A minibinder for a Cetobacterium acetyltransferase

The binder covers a mixed surface of helices, strands and loops, where hydrophobic side chains lie among charged ones. This surface belongs to [ribosomal protein bS18]-alanine N-acetyltransferase from Cetobacterium.

Target sequence: MQVERLKELDVLVIEELAELEKEIFHESYYSIDTLKDMVKSKEYKIFIIKQEVIQGYLILHDSYDVFEIMKIAVREEFRKRGIAGKLIQTYFTLEEKNLLLEVRESNIIAQKFYKKLKFEVIGKRKNYYPNGETAILMLLEIN

Starting binder, 71 residues: QEEKITEEEAEELMELAEEALDEAASQEGADPEDIIFMYLLISSMSPEELAEILTKEEYKEFVEYFRQFIQ

The predicted pose of the binder on its target:
């Protein structure tokens, strides 16, 4: 079981991913056209774990100075098998860039956990979430 | 002088986080993003690594946090 980067010529796999996106994220899924654009883009990277079917995937936005996790998901029947961990470990071994995440301002427990992992608050985005809540931007600098 | 958790407690927290994600993800109207990131970071660590950074007090807080999603 290995992590593979999705490529433009993998048309059938991209189609399977689009179906899985819809299955997992009913309202926030990326369309197949969006996924195709991401695979072509130098700024996005899509990693999958697949044998017969896609078991899990990770979508990263590789901006100039940081990576952002756009999506990570594991197909329901393959959960609790370390697939998400293996996808994330590929990110850490492939790049030495910073990891940026957003967290609800009210989610004090998540913020505390991220701080234990050496994430630092670097900013806020007002009215980021649908209910109007502010997102706290937190950054882990690699190295 | 904070006492760290055991590897067994770390394993229990890791399993609880995965269960909490499953429950949060099943609620389409909710935004489970925070749970997703916590799960991802936890799942990338070994039980030994997680045990070295968390205190007993923090473990209790995180257990309570994750249990809110499982009810």
């Amino acid at each position: 079981m290995q992590v593979e980067r999705l490529k433009e010529l993998d048309v059938l796999v991209i189609e399977e991913l689009a179906e899985l996106e819809k299955e997992i994220f009913h309202e926030s899924y990326y369309s197949i056209d969006t996924l195709k654009d991401m695979v072509k883009s130098k700024e996005y990277k899509i990693f999958i774990i697949k044998q017969e079917v896609i078991q899990g995937y990770l979508i990263l936005h590789d901006s100039y100075d940081v990576f952002e996790i756009m999506k990570i998901a594991v197909r329901e029947e393959f959960r609790k098998r370390g697939i998400a961990g293996k996808l994330i470990q590929t990110y850490f071994t492939l790049e030495e860039k910073n990891l940026l995440l957003e967290v609800r301002e009210s989610n004090i427990i998540a913020q505390k956990f991220y701080k234990k992992l050496k994430f630092e608050v670097i900013g806020k985005r007002k009215n980021y979430y649908p209910n109007g809540e502010t997102a706290i931007l937190m950054l882990l600098e690699i190295n | 002088q904070e006492e760290k958790i055991t590897e067994e407690e770390a394993e229990e927290l890791m399993e609880l986080a995965e269960e909490a994600l499953d429950e949060a993800a099943s609620q389409e109207g909710a935004d489970p993003e925070d749970i997703i990131f916590m799960y991802l970071l936890i799942s990338s660590m070994s039980p030994e690594e997680l045990a070295e950074i968390l205190t007993k007090e923090e473990y209790k807080e995180f257990v309570e946090y994750f249990r809110q999603f499982i009810q």

Every structure here is a prediction, and every effect on binding is computed from it rather than measured. Each candidate makes two edits to the baseline, the best binder so far, so their effects are hard to separate. Edited residues are always the binder's.

The first candidate has glycine in place of Ser26 and phenylalanine in place of Tyr65, and the pair is predicted to be tolerated. Gly26, in helix 1, gains a backbone hydrogen bond to the target's Ile72. Phe65, in helix 4, still packs against the target's Asn107 and Ile109 but lacks the hydroxyl that bonded to Asn107. Gain and loss may cancel, and the baseline stays.

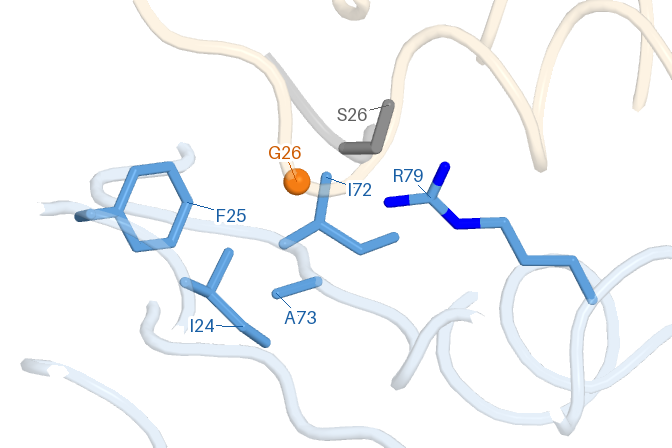
Glycine in place of Ser26 near the target's Phe25 and Ile72, with the old side chain gray, the new residue orange and target residues blue. Only one of the repeated predictions is pictured each time, with dashes for its possible hydrogen bonds; the text goes by what most predictions agree on, which may be fewer bonds.

With glutamine in place of Phe37 and arginine in place of Glu61, the modelled interaction gets much weaker. Phe37, in helix 2, lay against the target's Leu101 and Tyr114, while Glu61 formed a salt bridge with its Lys112. The candidate cannot be placed reliably, perhaps because it loses both a hydrophobic anchor and a charge pair.

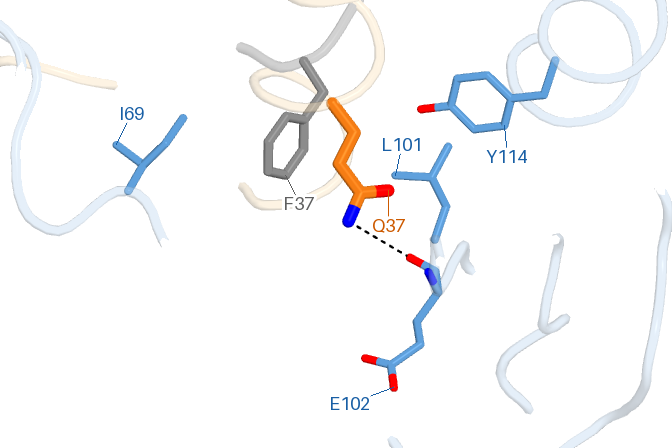
Glutamine in place of Phe37, with the target's Leu101 and Tyr114.

Isoleucine in place of both Asp31 and Phe37 leaves predicted binding about level. Loop position 31 trades a salt bridge with the target's Arg104 for packing on its Ile72. Ile37 keeps the ring's partners, suggesting that a nonpolar side chain can serve here without being aromatic. The baseline is unchanged.

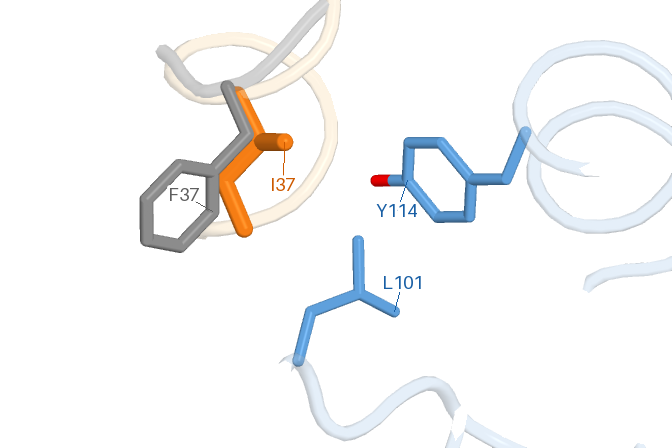
Isoleucine in place of Phe37, with the target's Leu101 and Tyr114.

Glycine in place of Ser26, now with asparagine in place of Glu33, is predicted to be advantageous and becomes the baseline. Glu33, in helix 2, sat near the target's Glu102, whereas neutral Asn33 packs against its Val103. The binder shifts, Gly26 bonds to the target's Ile72, and binder Glu23 pairs with the target's Arg79. Since the earlier glycine candidate made no headway, relief of charge repulsion is a plausible explanation.

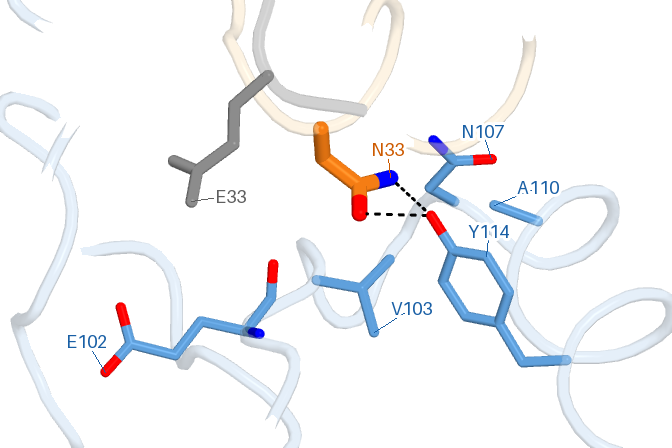
Asparagine in place of Glu33, with the target's Glu102 and Val103.

Alanine in place of Glu23 and serine in place of Asp31 are together expected to hurt. Their salt bridges to the target's Arg79 and Arg104 disappear and the binder moves. Binder Asp34 takes over at Arg104, but this apparently does not compensate.

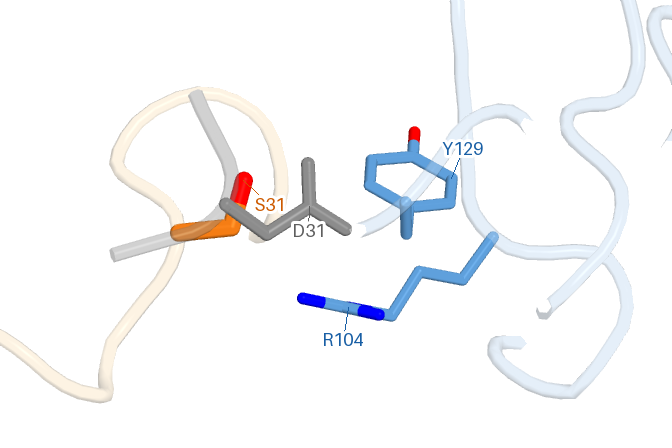
Serine in place of Asp31, with the target's Arg104 and Tyr129.

The modelled interaction gets weaker with phenylalanine in place of Glu19 and histidine in place of Gly26. Position 19 has no lasting contact either way. His26 loses the backbone bond to the target's Ile72 and only brushes its Phe25, perhaps because the ring cannot fit so close.

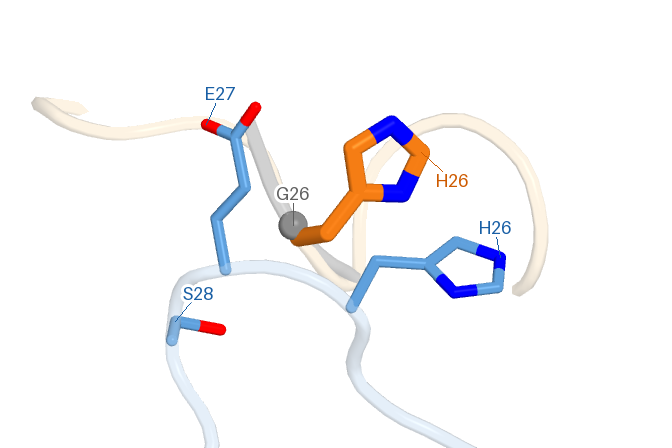
Histidine in place of Gly26, with the target's His26, Glu27 and Ser28.

Next come phenylalanine in place of Leu41 and isoleucine in place of Leu54, which are expected to help and are carried forward. Phe41, in helix 2, keeps leucine's contact with the target's Phe113, possibly with better ring-to-ring packing. Loop position 54 lets go of the target's Lys116, while binder Leu40 gains its Leu101. Neither edit can be credited alone.

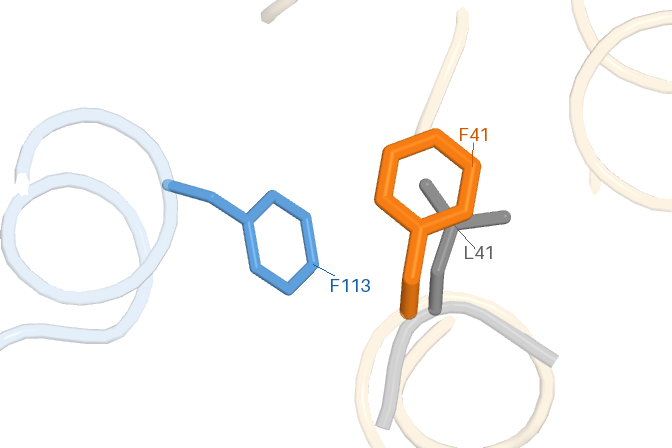
Phenylalanine in place of Leu41, with the target's Phe113.

Tryptophan in place of Tyr39, with leucine in place of Ile53, is predicted to be damaging. Tyr39, in helix 2, packed against the target's Gly85, Ile88, Gln89 and Phe92, but the larger ring settles nowhere. Leu53 preserves the contacts with the target's Lys116, so tryptophan is the likelier cause.

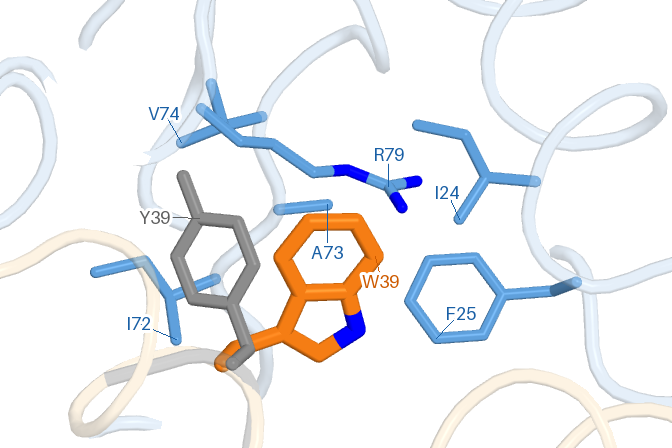
Tryptophan in place of Tyr39, with the target's Ile24, Ile72 and Val74.

Lysine in place of Gln27 and asparagine in place of Ser44 make the modelled interaction far weaker. Both sit in loops. Position 27 grazes the target's Phe25 as before, and position 44 loses its Leu117. These small changes do not explain so large a drop.

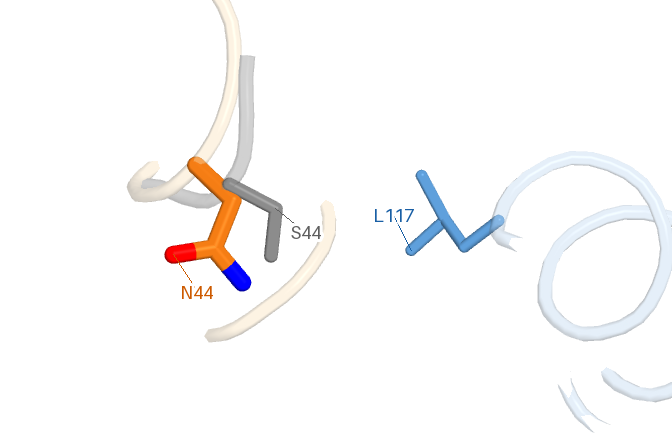
Asparagine in place of Ser44, with the target's Leu117.

Leucine in place of Ile35 and tryptophan in place of Phe37 are expected to hurt badly. Leu35 loses the target's Ile72 and Ile88. Trp37 keeps the target's Tyr114 but exchanges its Ala110 and Phe113 for Tyr91 and Leu101. Helix 2 seems sensitive to shape as well as hydrophobicity.

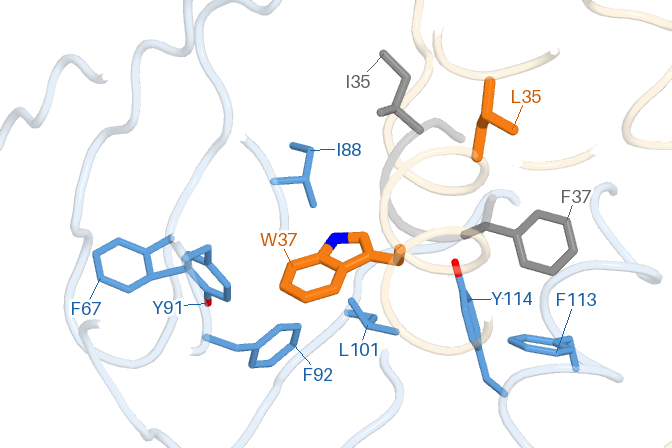
Tryptophan in place of Phe37 and leucine in place of Ile35, with the target's Ile88, Tyr91, Leu101 and Tyr114.

With valine in place of both Ile36 and Ser44, the modelled interaction weakens. Val44 still meets the target's Leu117. Val36, a carbon shorter than isoleucine, keeps the target's Phe92 but loses Ile69 and Tyr91, which may leave a gap beside helix 2.

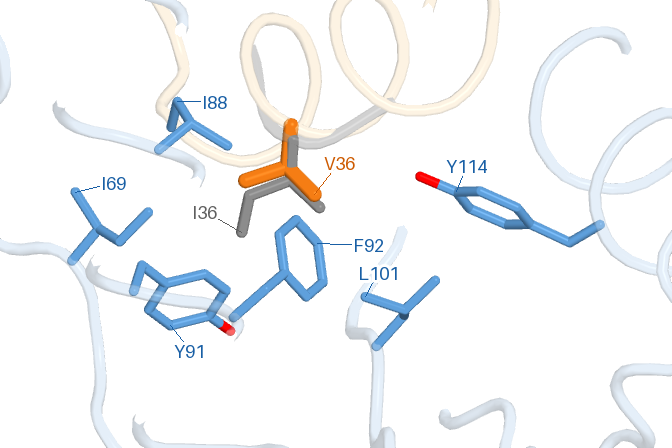
Valine in place of Ile36, with the target's Ile69, Tyr91 and Phe92.

Valine in place of Gly26 and glutamine in place of Glu61 are predicted to be very damaging. Val26 touches the target's Val74, Glu76 and Arg79, but the binder shifts and the backbone bond to Ile72 is gone. Gln61 reduces the salt bridge with the target's Lys112 to a neutral hydrogen bond. Either loss could matter.

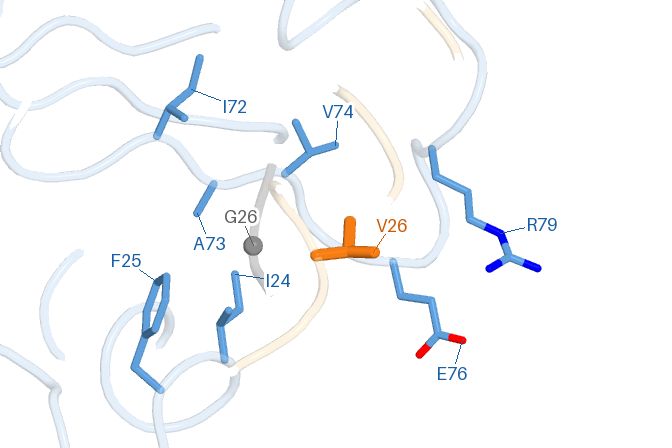
Valine in place of Gly26, with the target's Val74, Glu76 and Arg79.

The modelled interaction weakens sharply with phenylalanine in place of Leu21 and histidine in place of Asn33. Leu21, in helix 1, touched the target's Ala84, and Asn33 packed on its Glu102 and bonded to its Tyr129. The binder moves and neither ring finds a steady partner, so both may be too bulky.

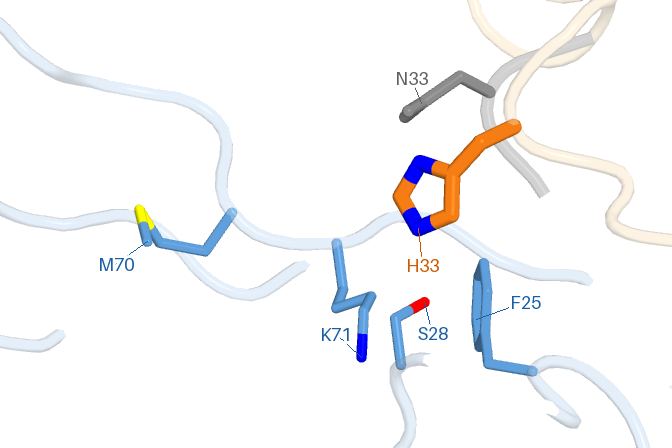
Histidine in place of Asn33, with the target's Phe25, Met70 and Lys71.

Lysine in place of Gln27, paired with phenylalanine in place of Tyr65, is predicted to be advantageous and gives a new baseline. Lys27 has no stable contact, and Phe65 stays against the target's Asn107 and Ile109 without the hydrogen bond. The gain may come from a shift that brings binder Met14, Glu15 and Glu18 to the target's Arg79 and Lys80. Both edits appeared earlier in pairs that brought no improvement, so context matters.

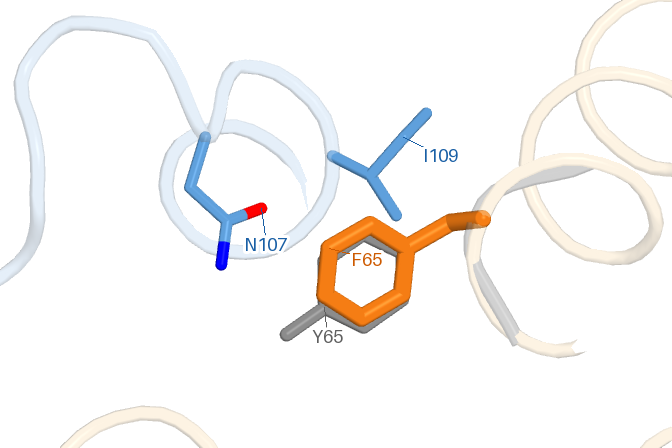
Phenylalanine in place of Tyr65, with the target's Asn107 and Ile109.

Alanine in place of both Gly26 and Leu50 is expected to hurt greatly. The old residues only skimmed the target's His26 and Phe113, respectively, yet binder Glu15 and Tyr39 lose their bonds to the target's Lys80 and Arg79. An indirect effect on the binder's fold is possible.

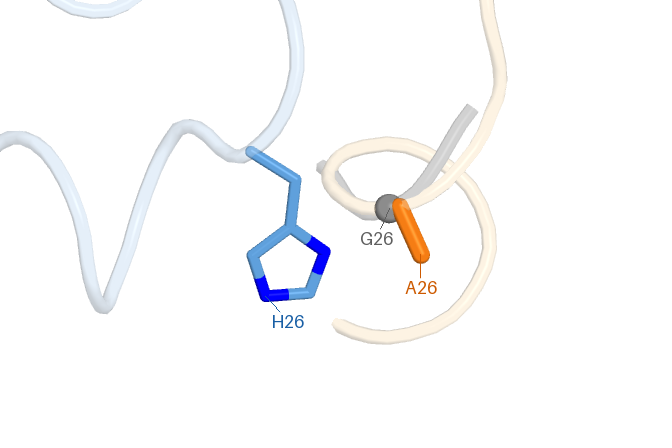
Alanine in place of Gly26, with the target's His26.

Arginine in place of Leu21 and tyrosine in place of Phe37 leave the modelled interaction much weaker. The binder docks differently, and Arg21 loses leucine's light touch on the target's Arg79, a like charge. Tyr37 leaves the target's Ile109, Ala110 and Phe113 and bonds to its Ile69 backbone, perhaps because the hydroxyl needs a polar partner.

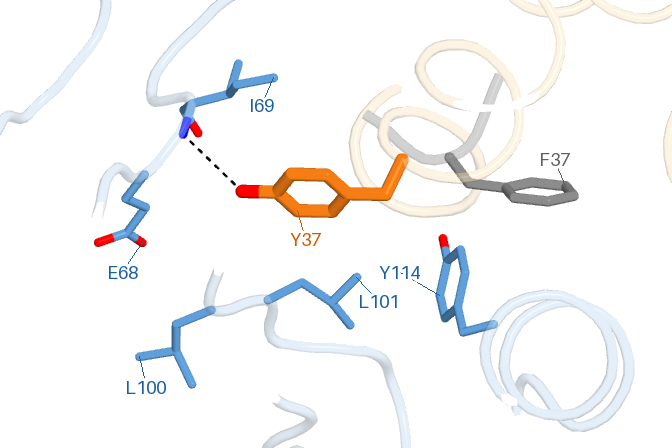
Tyrosine in place of Phe37, with the target's Ile69, Leu101 and Tyr114.

Glutamate in place of Leu40, with methionine in place of Ile42, is predicted to be highly damaging. Position 40 moves from the target's Ile72 and Tyr114 to Ile88 and Phe92, probably poor surroundings for a charge. Position 42, also in helix 2, gives up the target's Arg79 and Lys80 for Phe113.

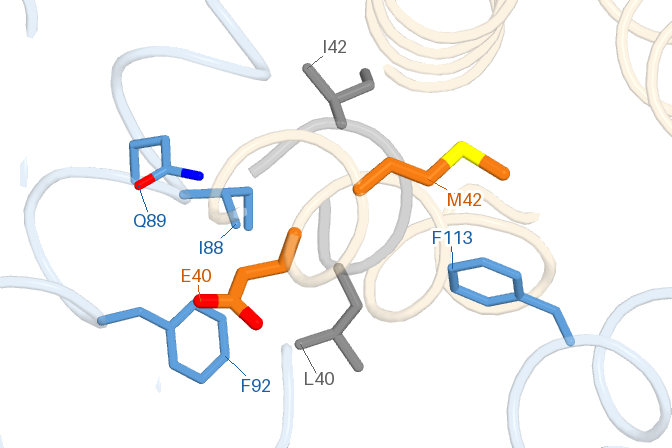
Glutamate in place of Leu40 and methionine in place of Ile42, with the target's Ile88, Phe92 and Phe113.

With tyrosine in place of Phe41 and glutamine in place of Ser46, the modelled interaction gets far weaker. Tyr41 keeps the target's Phe113 and adds its Leu117, Phe119 and a backbone bond to Asn98, but in a different docking arrangement. Loop position 46 loses faint contact with the target's Lys80 and Gly82. New contacts at one residue need not improve the whole interface.

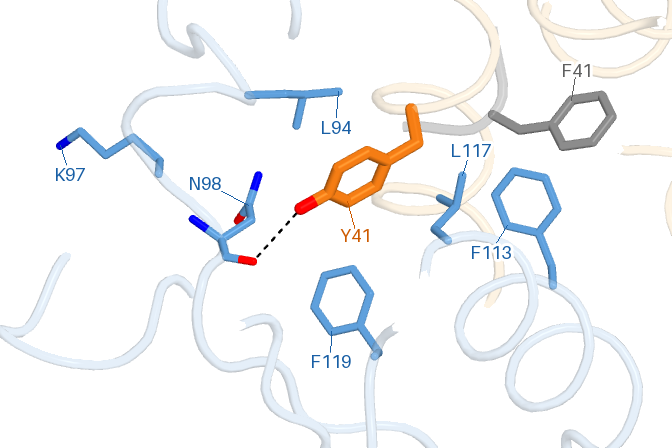
Tyrosine in place of Phe41, with the target's Asn98, Phe113, Leu117 and Phe119.

The best design carries Gly26, Lys27, Asn33, Phe41, Ile54 and Phe65. Its interface is confidently modelled, and its predicted binding is far better than at the start.

Final sequence: QEEKITEEEAEELMELAEEALDEAAGKEGADPNDIIFMYLFISSMSPEELAEIITKEEYKEFVEFFRQFIQ

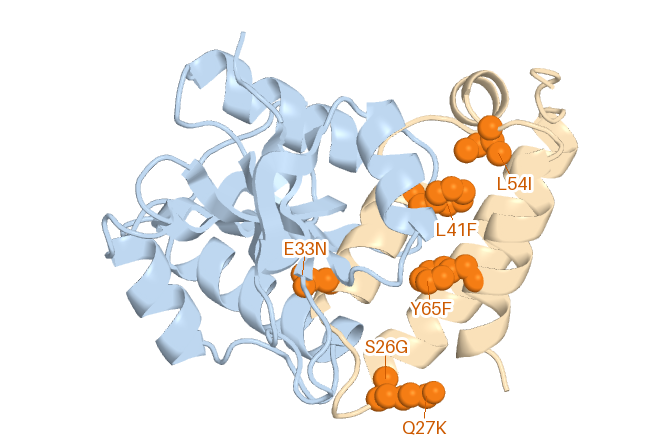
The final complex, with the target pale blue, the binder pale orange and side chains that differ from the start as orange spheres.

The predictions favor a closely fitted, largely hydrophobic helix 2. Binder Phe37 and Phe41 cover the target's Phe113, with Phe37 also reaching Tyr114, while binder Ile36, Tyr39 and Leu40 gather around the target's Ile72. Binder Phe62 and Phe65 extend the packing to the target's Ile109.

Around this core, the predictions favor acids facing the target's basic residues: Glu15, Glu18 and Asp22 at Arg79 and Lys80, Asp31 at Arg104, Glu61 at Lys112 and Glu58 at Lys116. They also favor neutral asparagine at binder position 33, beside the target's Glu102, and glycine at 26. With the caution that every edit came in a pair, they argue against replacing that glycine, putting tryptophan at 37 or 39, shortening Ile36, or adding polar groups at 37, 40 or 41.